# Nanobody substitutions against a metallo-beta-lactamase domain protein

The target is a metallo-beta-lactamase domain-containing protein from Anaeromicrobium.

Target sequence: MKLKRFVVGSLDTNAYVIYDEDSLKGCIIDPGDNGKVISNFIDQKNILLESIILTHCHYDHIGAVEYLRNKYKSKVYIHELDEDGLISSEINRSKYHNKGIEFKGHIRLKEKDIINVGSINMEVIHTPGHTPGSICLYIKKEKIIFTGDTIFDTDIGRMDLPGGSVRDMAYSLDKLDKRLNNDVTIYPGHDISATMEYVRKHNREFLEYKK

Starting nanobody, numbered sequentially along the chain: QVQLQESGGGLVAAGGSLRLSCAASGNDVSFGVMGWYRQAPGKERELVASIISDGYANYADSVKGRFTISRDNAKNTVYLAMASLKPEDTAVYYCAAINLKRRPGRYITPSSYDYWGQGTQVTVSS

Predicted complex (target, then binder):
Amino acid sequence: MKLKRFVVGSLDTNAYVIYDEDSLKGCIIDPGDNGKVISNFIDQKNILLESIILTHCHYDHIGAVEYLRNKYKSKVYIHELDEDGLISSEINRSKYHNKGIEFKGHIRLKEKDIINVGSINMEVIHTPGHTPGSICLYIKKEKIIFTGDTIFDTDIGRMDLPGGSVRDMAYSLDKLDKRLNNDVTIYPGHDISATMEYVRKHNREFLEYKK
Amino acid sequence: QVQLQESGGGLVAAGGSLRLSCAASGNDVSFGVMGWYRQAPGKERELVASIISDGYANYADSVKGRFTISRDNAKNTVYLAMASLKPEDTAVYYCAAINLKRRPGRYITPSSYDYWGQGTQVTVSS
């Protein structure tokens, strides 16, 4: 498995390209912007971009979805509780940032769904709190998890935007604490990666809010 | 240099109403979040209400249904309409604001706020 991180857009969103070296089948997680830069890498590596997977519906994570889907005919995945954000620039917040992002034609995800990328198996973990349909994508074999805006190295996702919930976040953090060993590395929607060991030592909100 | 100035505090009888205002002076600053905090004697500063630039608001449970936060982006001003006031609402009320370009996606604490006003006293008599 290969992983490539792109820092994209005005909010420095992490877009992650993941591909199986043998089959060249790949996906992208949270293509927030910069579709051309991302597509140049995909074309150079001859990646078969089958899937676009969204951790949640906020505009800074979805801004290049249409560009990439139109070019590669990729399937677009989002949790069912965030799907309305794709058709509503108000719910995804793009309306308030002069972007007006709205599109249709996605596949619904639920807790425990598996997305296959060649030999790579990604488990959907529903982690509401930042948004109602926030998910993490767990690749157990590789000991990595894509956390979107649920957990970061030293804090947790904000919950003061529409659809945010302190109660949901608390249960989601407890779920992750029970599922993830210390040697698992988180890849968040913004900023740097960290091990769960680092998170447990340095992320005060993770320690304080989990049930 | 941005400065926040609160106004509208004072003494009011229980059950009464007040309207606080907070105006920002200084050009070329946009705020992603504006809010009201309060601090009673011997207590820690606590969130009362916050409002993002599109008008979506959050309230402490203790004030829901009684207080209304609003903002005027053109004037860089935030308001707190307080109704059905109780003696336990007695505190110094602080206006606060976060620069629009603060770290995206991250949890907001009092240390997240870039600017604080000097505070205005609200006293509710029994």

All structures and binding outcomes here come from computation, with none measured by experiment.

## Y to M at position 56 and T to H at 109

The first parent, or best design so far, is the starting nanobody. Its CDR2 residue Y56 rests against target D160, L161 and P162, while T109 in CDR3 grazes target E205. Replacing both is predicted to be harmful. The variant cannot be placed reliably on the target. Loss of the broad aromatic ring may matter, but the two substitutions cannot be separated.

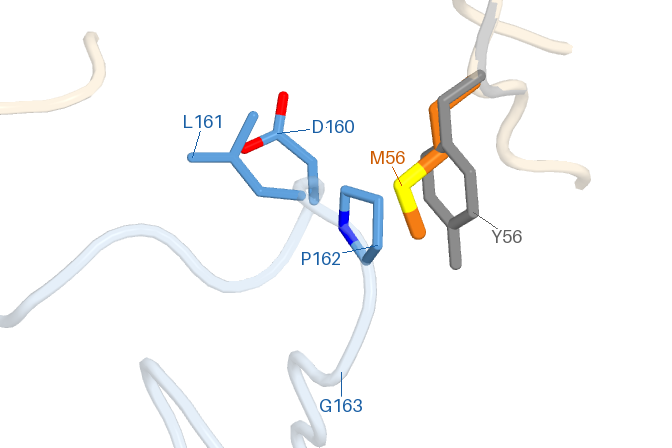
Y to M at 56 is laid onto the parent's pose near target D160, L161 and P162, with the old side chain gray, the new one orange and target residues blue. The close-ups each come from a single predicted structure, whose polar contacts are dashed; the text follows the consensus of the predictions, so the two can differ.

## Y to H at position 56, N to Q at 58, P to K at 104 and I to F at 108

Besides Y56, this variant alters N58, which hydrogen-bonds to the target's D160 backbone, and the CDR3 residues P104, which lies against target L11 and H190, and I108, which brushes target R158 and D160. The combination is predicted to be harmful. No dependable binding pose emerges, so no single substitution can be blamed.

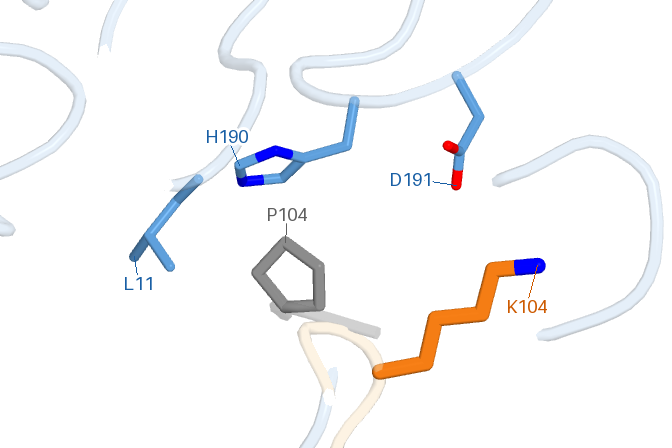
P to K at 104 is laid onto the parent's pose near target L11, H190 and D191.

## S to R at position 111

S111 in CDR3 has no lasting contact with the target. Arginine here is predicted to be harmless, and the parent is kept. R111 forms a salt bridge with target E205 but also approaches the positive target R204, so attraction and repulsion may cancel.

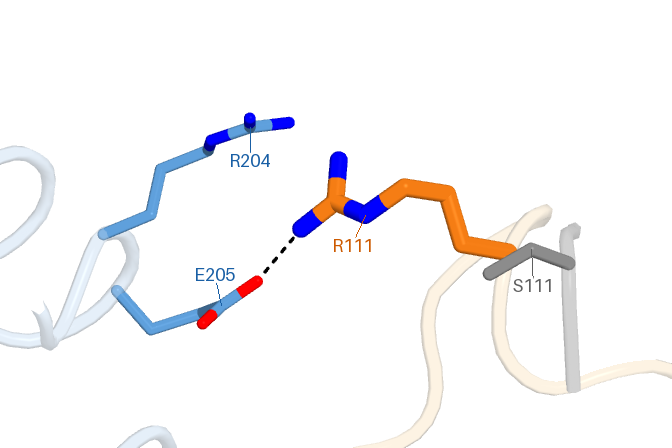
S to R at 111 is shown with target R204 and E205.

## R to Y at position 106

R106 in CDR3 lies against target F152 and forms salt bridges with an acidic cluster of D153, D155 and D191. Tyrosine is predicted to be harmless, though it offers no gain and is not adopted. Its ring packs against F152 and D155, and it hydrogen-bonds to D191. Packing combined with a polar tip apparently can stand in for the charge.

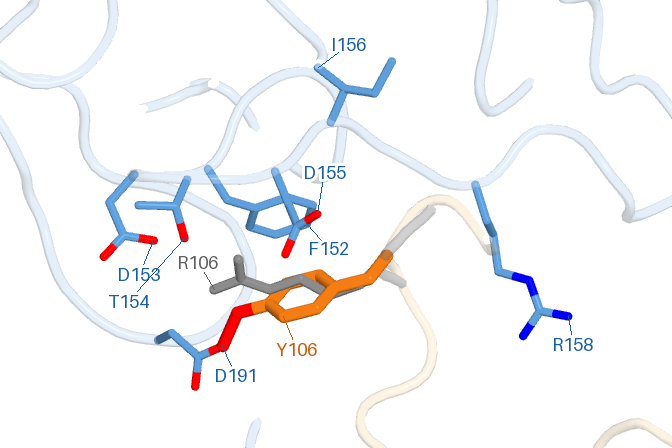
R to Y at 106 is shown with target F152, D153, D155 and D191.

## D to Q at position 54, G to K at 105, R to F at 106 and Y to I at 107

In CDR2, D54 pairs with target R93 and touches Y96. In CDR3, alongside R106, G105 and Y107 make backbone hydrogen bonds to target R158 and I156, respectively. The Y107 side chain also contacts target I156, M159 and E205 and hydrogen-bonds to Y209. Changing all four is predicted to be harmful. The model finds no convincing pose, plausibly because so many contact residues change at once.

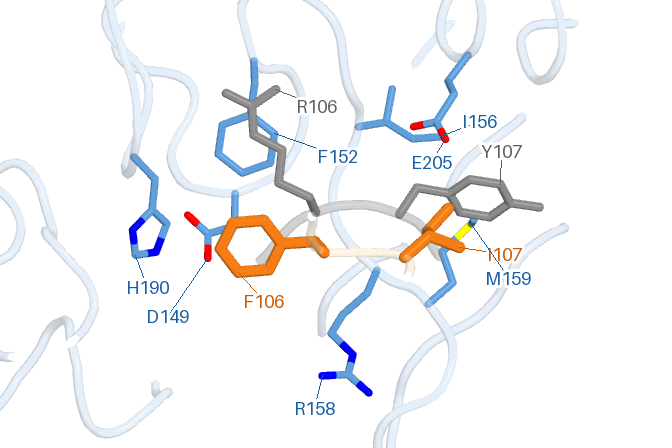
R to F at 106 and Y to I at 107 are shown with target F152, I156, R158, M159 and E205.

## S to N at position 53

S53 in CDR2 makes no consistent target contact. The change to asparagine is predicted to be helpful, and this variant becomes the parent. N53 only skims target R93, which is too little to explain the gain.

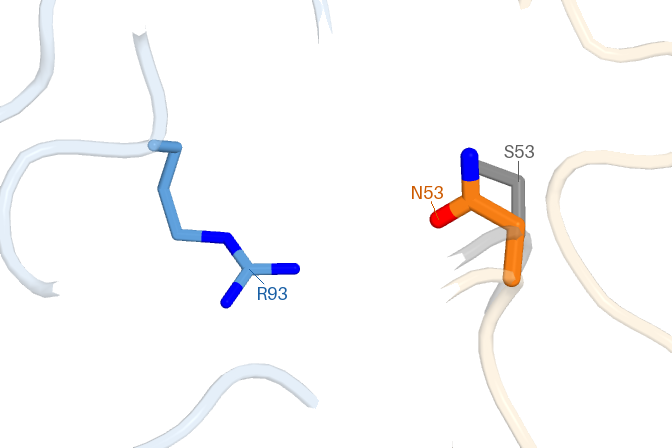
S to N at 53 is shown beside target R93.

## V to T at position 33 and Y to R at 107

V33 in CDR1 lightly touches target R158 and D160, while Y107 lies among target I156, M159, E205 and Y209. Together, the substitutions are predicted to be helpful, and both are carried forward.

T33 hydrogen-bonds to R158. R107 preserves the backbone bond, the packing and the hydrogen bond to Y209, and adds a salt bridge with E205. Elsewhere, binder L100 meets target L11 and binder R103 pairs with target D155. Each new side chain supplies a polar interaction while retaining something of the old shape, so either could account for the gain.

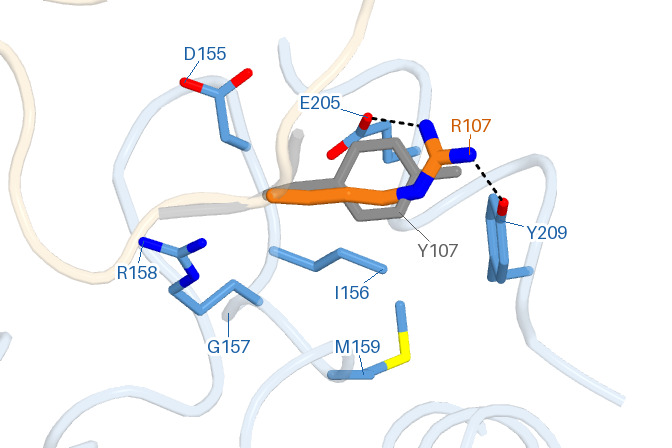
Y to R at 107 is shown with target I156, M159, E205 and Y209.

## Y to I at position 56

In the current parent, Y56 covers target L161 and P162. Isoleucine alone is predicted to be very harmful. The variant has no reliable pose, which suggests that hydrophobicity is not enough here. A short, branched side chain probably cannot match the reach and flat face of tyrosine.

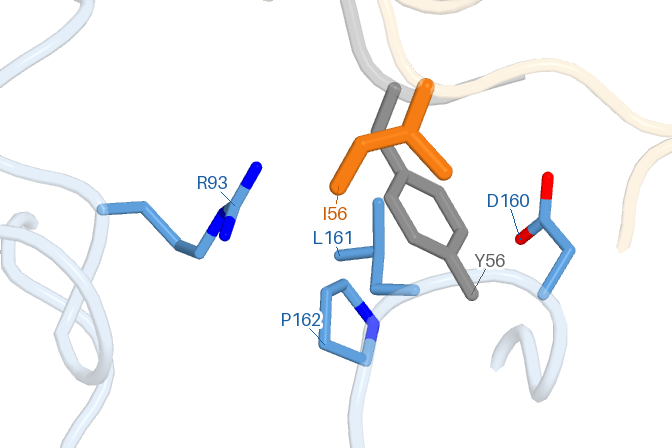
Y to I at 56 is shown with target R93, D160, L161 and P162.

## Y to N at position 56 and R to K at 107

This variant replaces the ring on target L161 and P162 along with the arginine that engages target E205 and Y209. The pair is predicted to be strongly harmful.

N56 makes only glancing contact with P162, and binder N58 loses its bond to the target's D160 backbone. K107 retains most of arginine's contacts, including the salt bridge, but not the hydrogen bond to Y209. The weakened CDR2 contact is the likelier cause, although lysine may contribute.

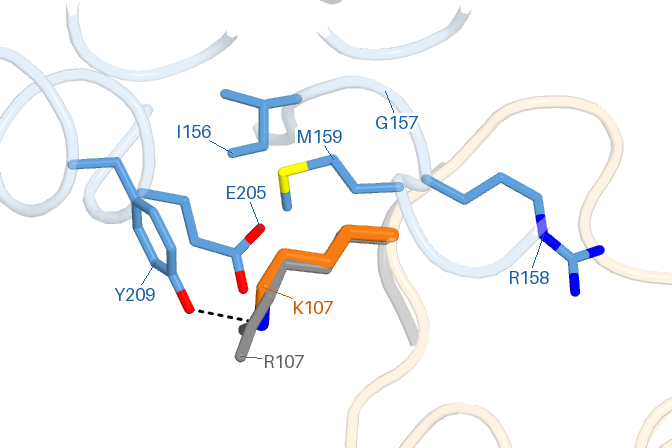
R to K at 107 is shown with target I156, M159, E205 and Y209.

## R to F at position 107 and T to N at 109

R107 bonds to target I156, E205 and Y209, whereas T109 only brushes E205. Prediction marks this pair as harmful. F107 retains only packing against target M159, losing even the backbone bond to I156, and N109 makes no steady contact. A ring without a polar group may suit this partly charged site poorly, though phenylalanine is not tested alone.

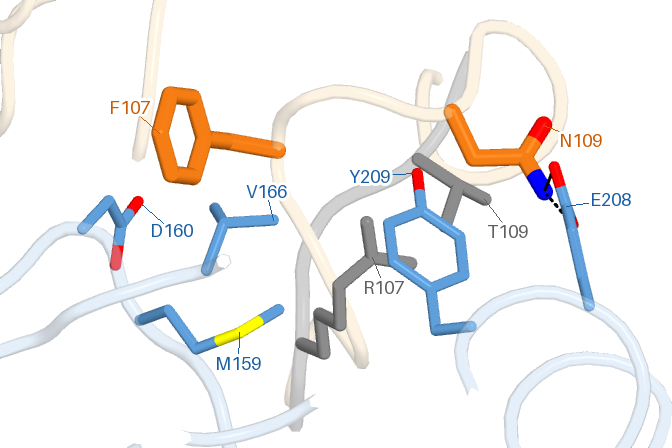
R to F at 107 and T to N at 109 are shown near target M159, E208 and Y209, with the parent laid onto the variant's pose.

## Y to V at position 56

Y56, the ring over target L161 and P162, is again the only residue changed. Valine is predicted to be severely harmful. As with isoleucine, no trustworthy pose is found, reinforcing the inference that a compact aliphatic group cannot cover this surface.

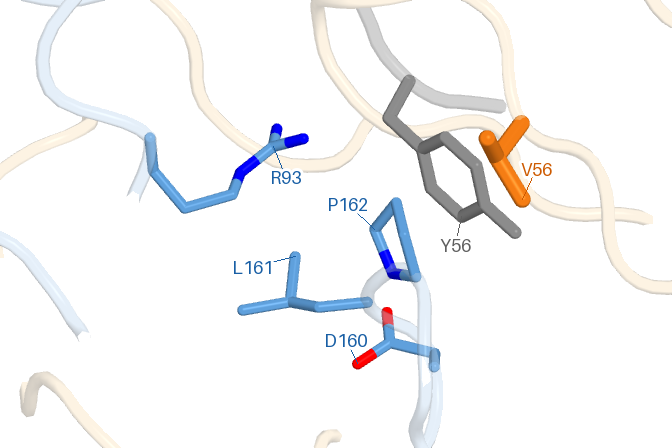
Y to V at 56 is shown with target R93, D160, L161 and P162.

## N to S at position 53

N53 now sits at the fringe of target H97. Restoring serine is predicted to be harmless, and the parent stays. S53 touches H97 just as lightly, although binder L100 loses contact with target L11. The earlier advantage of asparagine may be fragile or may depend on the surrounding sequence.

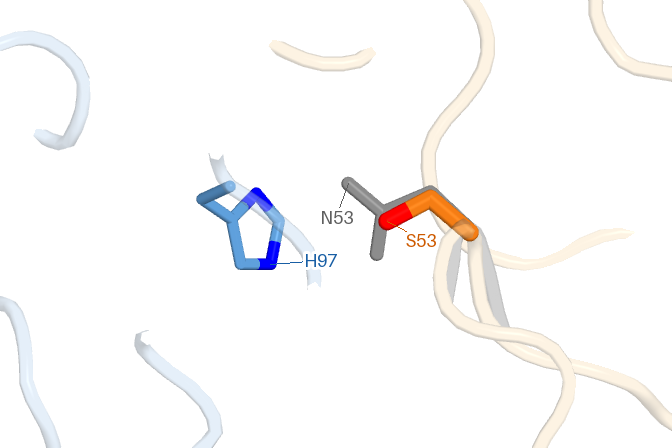
N to S at 53 is shown beside target H97.

## Y to W at position 56, R to I at 103, P to S at 104 and R to E at 107

In the parent, Y56 covers target L161 and P162, R103 pairs with target D155, P104 rests on target L11 and H190, and R107 pairs with target E205. This set is predicted to be harmful.

W56 packs only against P162, I103 gives up the salt bridge, and S104 trades its packing for a backbone hydrogen bond to target R158. E107 keeps its hold on target I156 but brings a negative charge close to E205. That repulsion is one plausible cause among several.

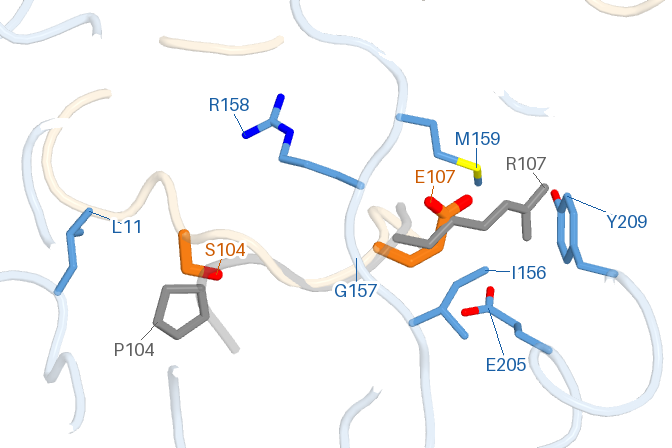
R to E at 107 and P to S at 104 are shown with target L11, I156, R158 and E205.

## R to M at position 106

R106 packs against target F152 and D155 and pairs with the acidic cluster. Methionine is predicted to be highly harmful. M106 still packs against F152, D155 and D191, but the salt bridges are gone. Since tyrosine was tolerated in an earlier parent, the likely requirement is a hydrogen-bond donor that reaches the carboxylates, whether charged or not.

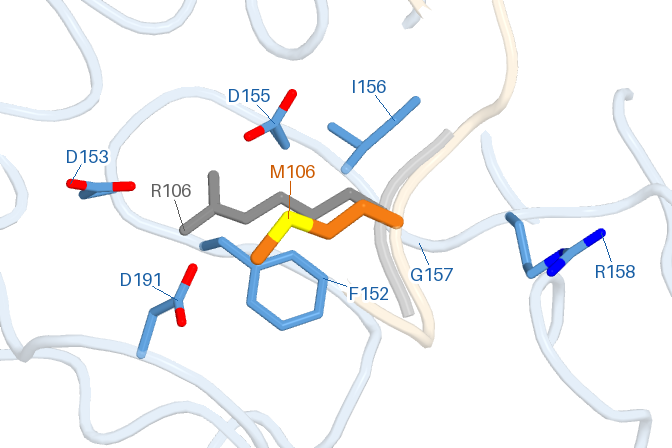
R to M at 106 is shown with target F152, D153, D155 and D191.

## N to L at position 99

N99 in CDR3 has no stable contact with the target. Leucine is predicted to be helpful and joins the parent. L99 makes no steady contact either, but nearby binder K101 now packs against target D12 and forms a salt bridge with it. The benefit is probably indirect, perhaps through the shape of the loop.

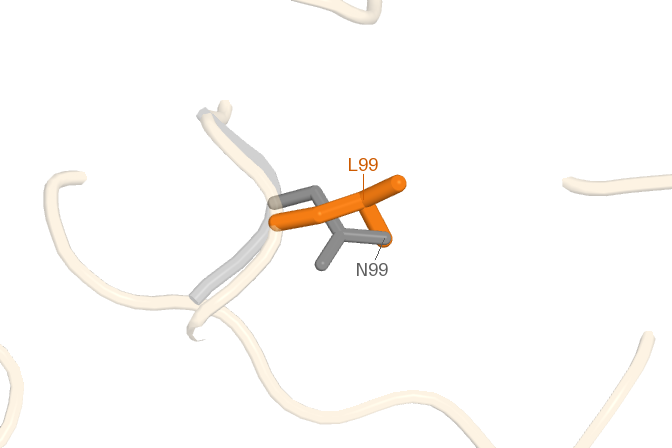
N to L at 99 is shown, with no target residue close enough to draw.

## N to S at position 53 and S to R at 111

N53 grazes target H97, and S111 makes no regular contact. Combined, these substitutions are predicted to be harmless, leaving the parent in place. S53 keeps the faint contact, while R111 this time finds no steady partner. Both positions appear peripheral.

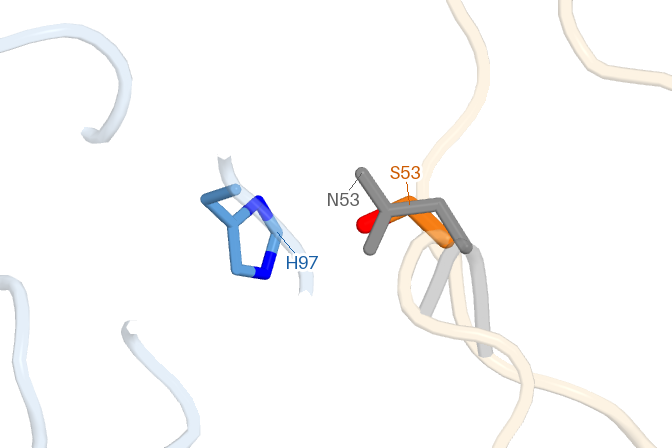
N to S at 53 is shown next to target H97.

## N to S at position 53, R to S at 102, R to H at 107 and S to R at 111

The previous pair is joined by changes at two CDR3 residues: R102, which has no steady target contact, and R107, which engages target I156, M159, E205 and Y209. The four together are predicted to be helpful, and all enter the parent.

H107 keeps the backbone bond and the packing. It hydrogen-bonds to E205 in place of the salt bridge and no longer bonds to Y209. S53 still grazes target H97, and neither S102 nor R111 engages the target. Because the changes at 53 and 111 were neutral together, the gain probably involves 102 or 107, but the contacts do not settle which.

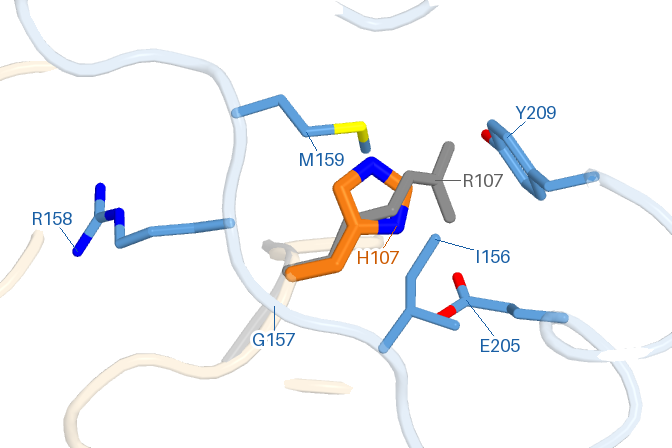
R to H at 107 is shown with target I156, M159, E205 and Y209.

## D to R at position 54, Y to I at 56, N to D at 58 and G to S at 105

D54 pairs with target R93 and touches Y96 and H97, while Y56 packs against target R93, L161 and P162. N58 and G105 bond to the target backbone at D160 and R158, respectively. Replacing them is predicted to be very harmful, so the parent stands.

No credible pose remains. Isoleucine at 56 was already damaging alone, and R54 and D58 could place like charges near target R93 and D160.

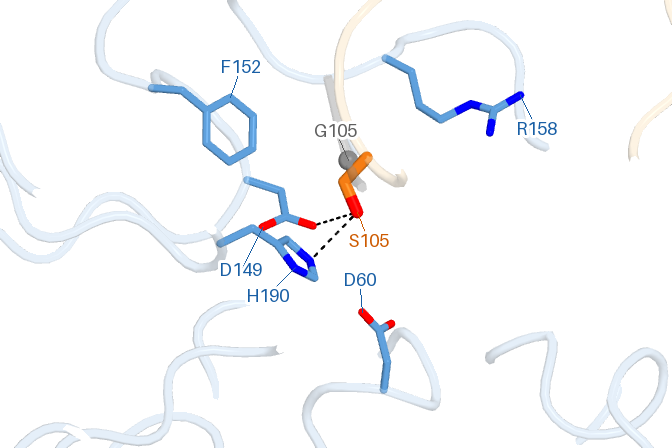
G to S at 105 is shown with target D149, F152, R158 and H190.

## What the target asks of a binder

The best design is the parent that carries H107. It differs from the start by V to T at 33, N to L at 99, R to S at 102, Y to H at 107 and S to R at 111. Its interface is modelled with confidence, and its predicted binding is far better than that of the starting nanobody.

Best design: QVQLQESGGGLVAAGGSLRLSCAASGNDVSFGTMGWYRQAPGKERELVASIISDGYANYADSVKGRFTISRDNAKNTVYLAMASLKPEDTAVYYCAAILLKSRPGRHITPRSYDYWGQGTQVTVSS

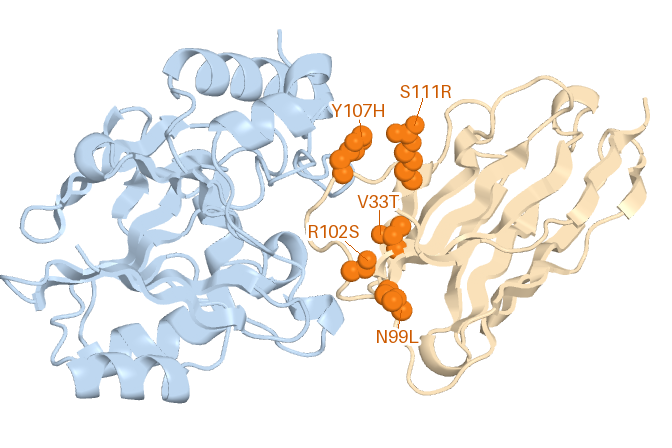
The whole complex is shown with the target pale blue, the binder pale orange and the side chains that differ from the start as orange spheres.

The predictions favor a binder that grips the target's I156 to P162 loop with both CDR2 and CDR3. The clearest preferences are for tyrosine at binder position 56, over target L161 and P162, and for a long hydrogen-bond donor at 106, arginine or tyrosine, facing the acidic cluster. Position 107 appears to suit a side chain that both packs and makes polar contact with target E205 or Y209, as histidine, arginine and tyrosine do. Leucine at 99 seems to help indirectly, while 53 and 111 tolerate the changes tried.

Other modelled contacts are worth preserving, though none is tested alone. Binder D54, K101 and R103 complement the charges of target R93, D12 and D155. Binder T33, N58 and G105 supply hydrogen bonds to the central loop, and I52, L100 and P104 provide packing against target L161 or L11.

The predictions argue most firmly against branched aliphatic residues at 56 and methionine at 106. With less certainty, they also disfavor an acidic or purely nonpolar side chain at 107, and the replacement of several established contact residues at once.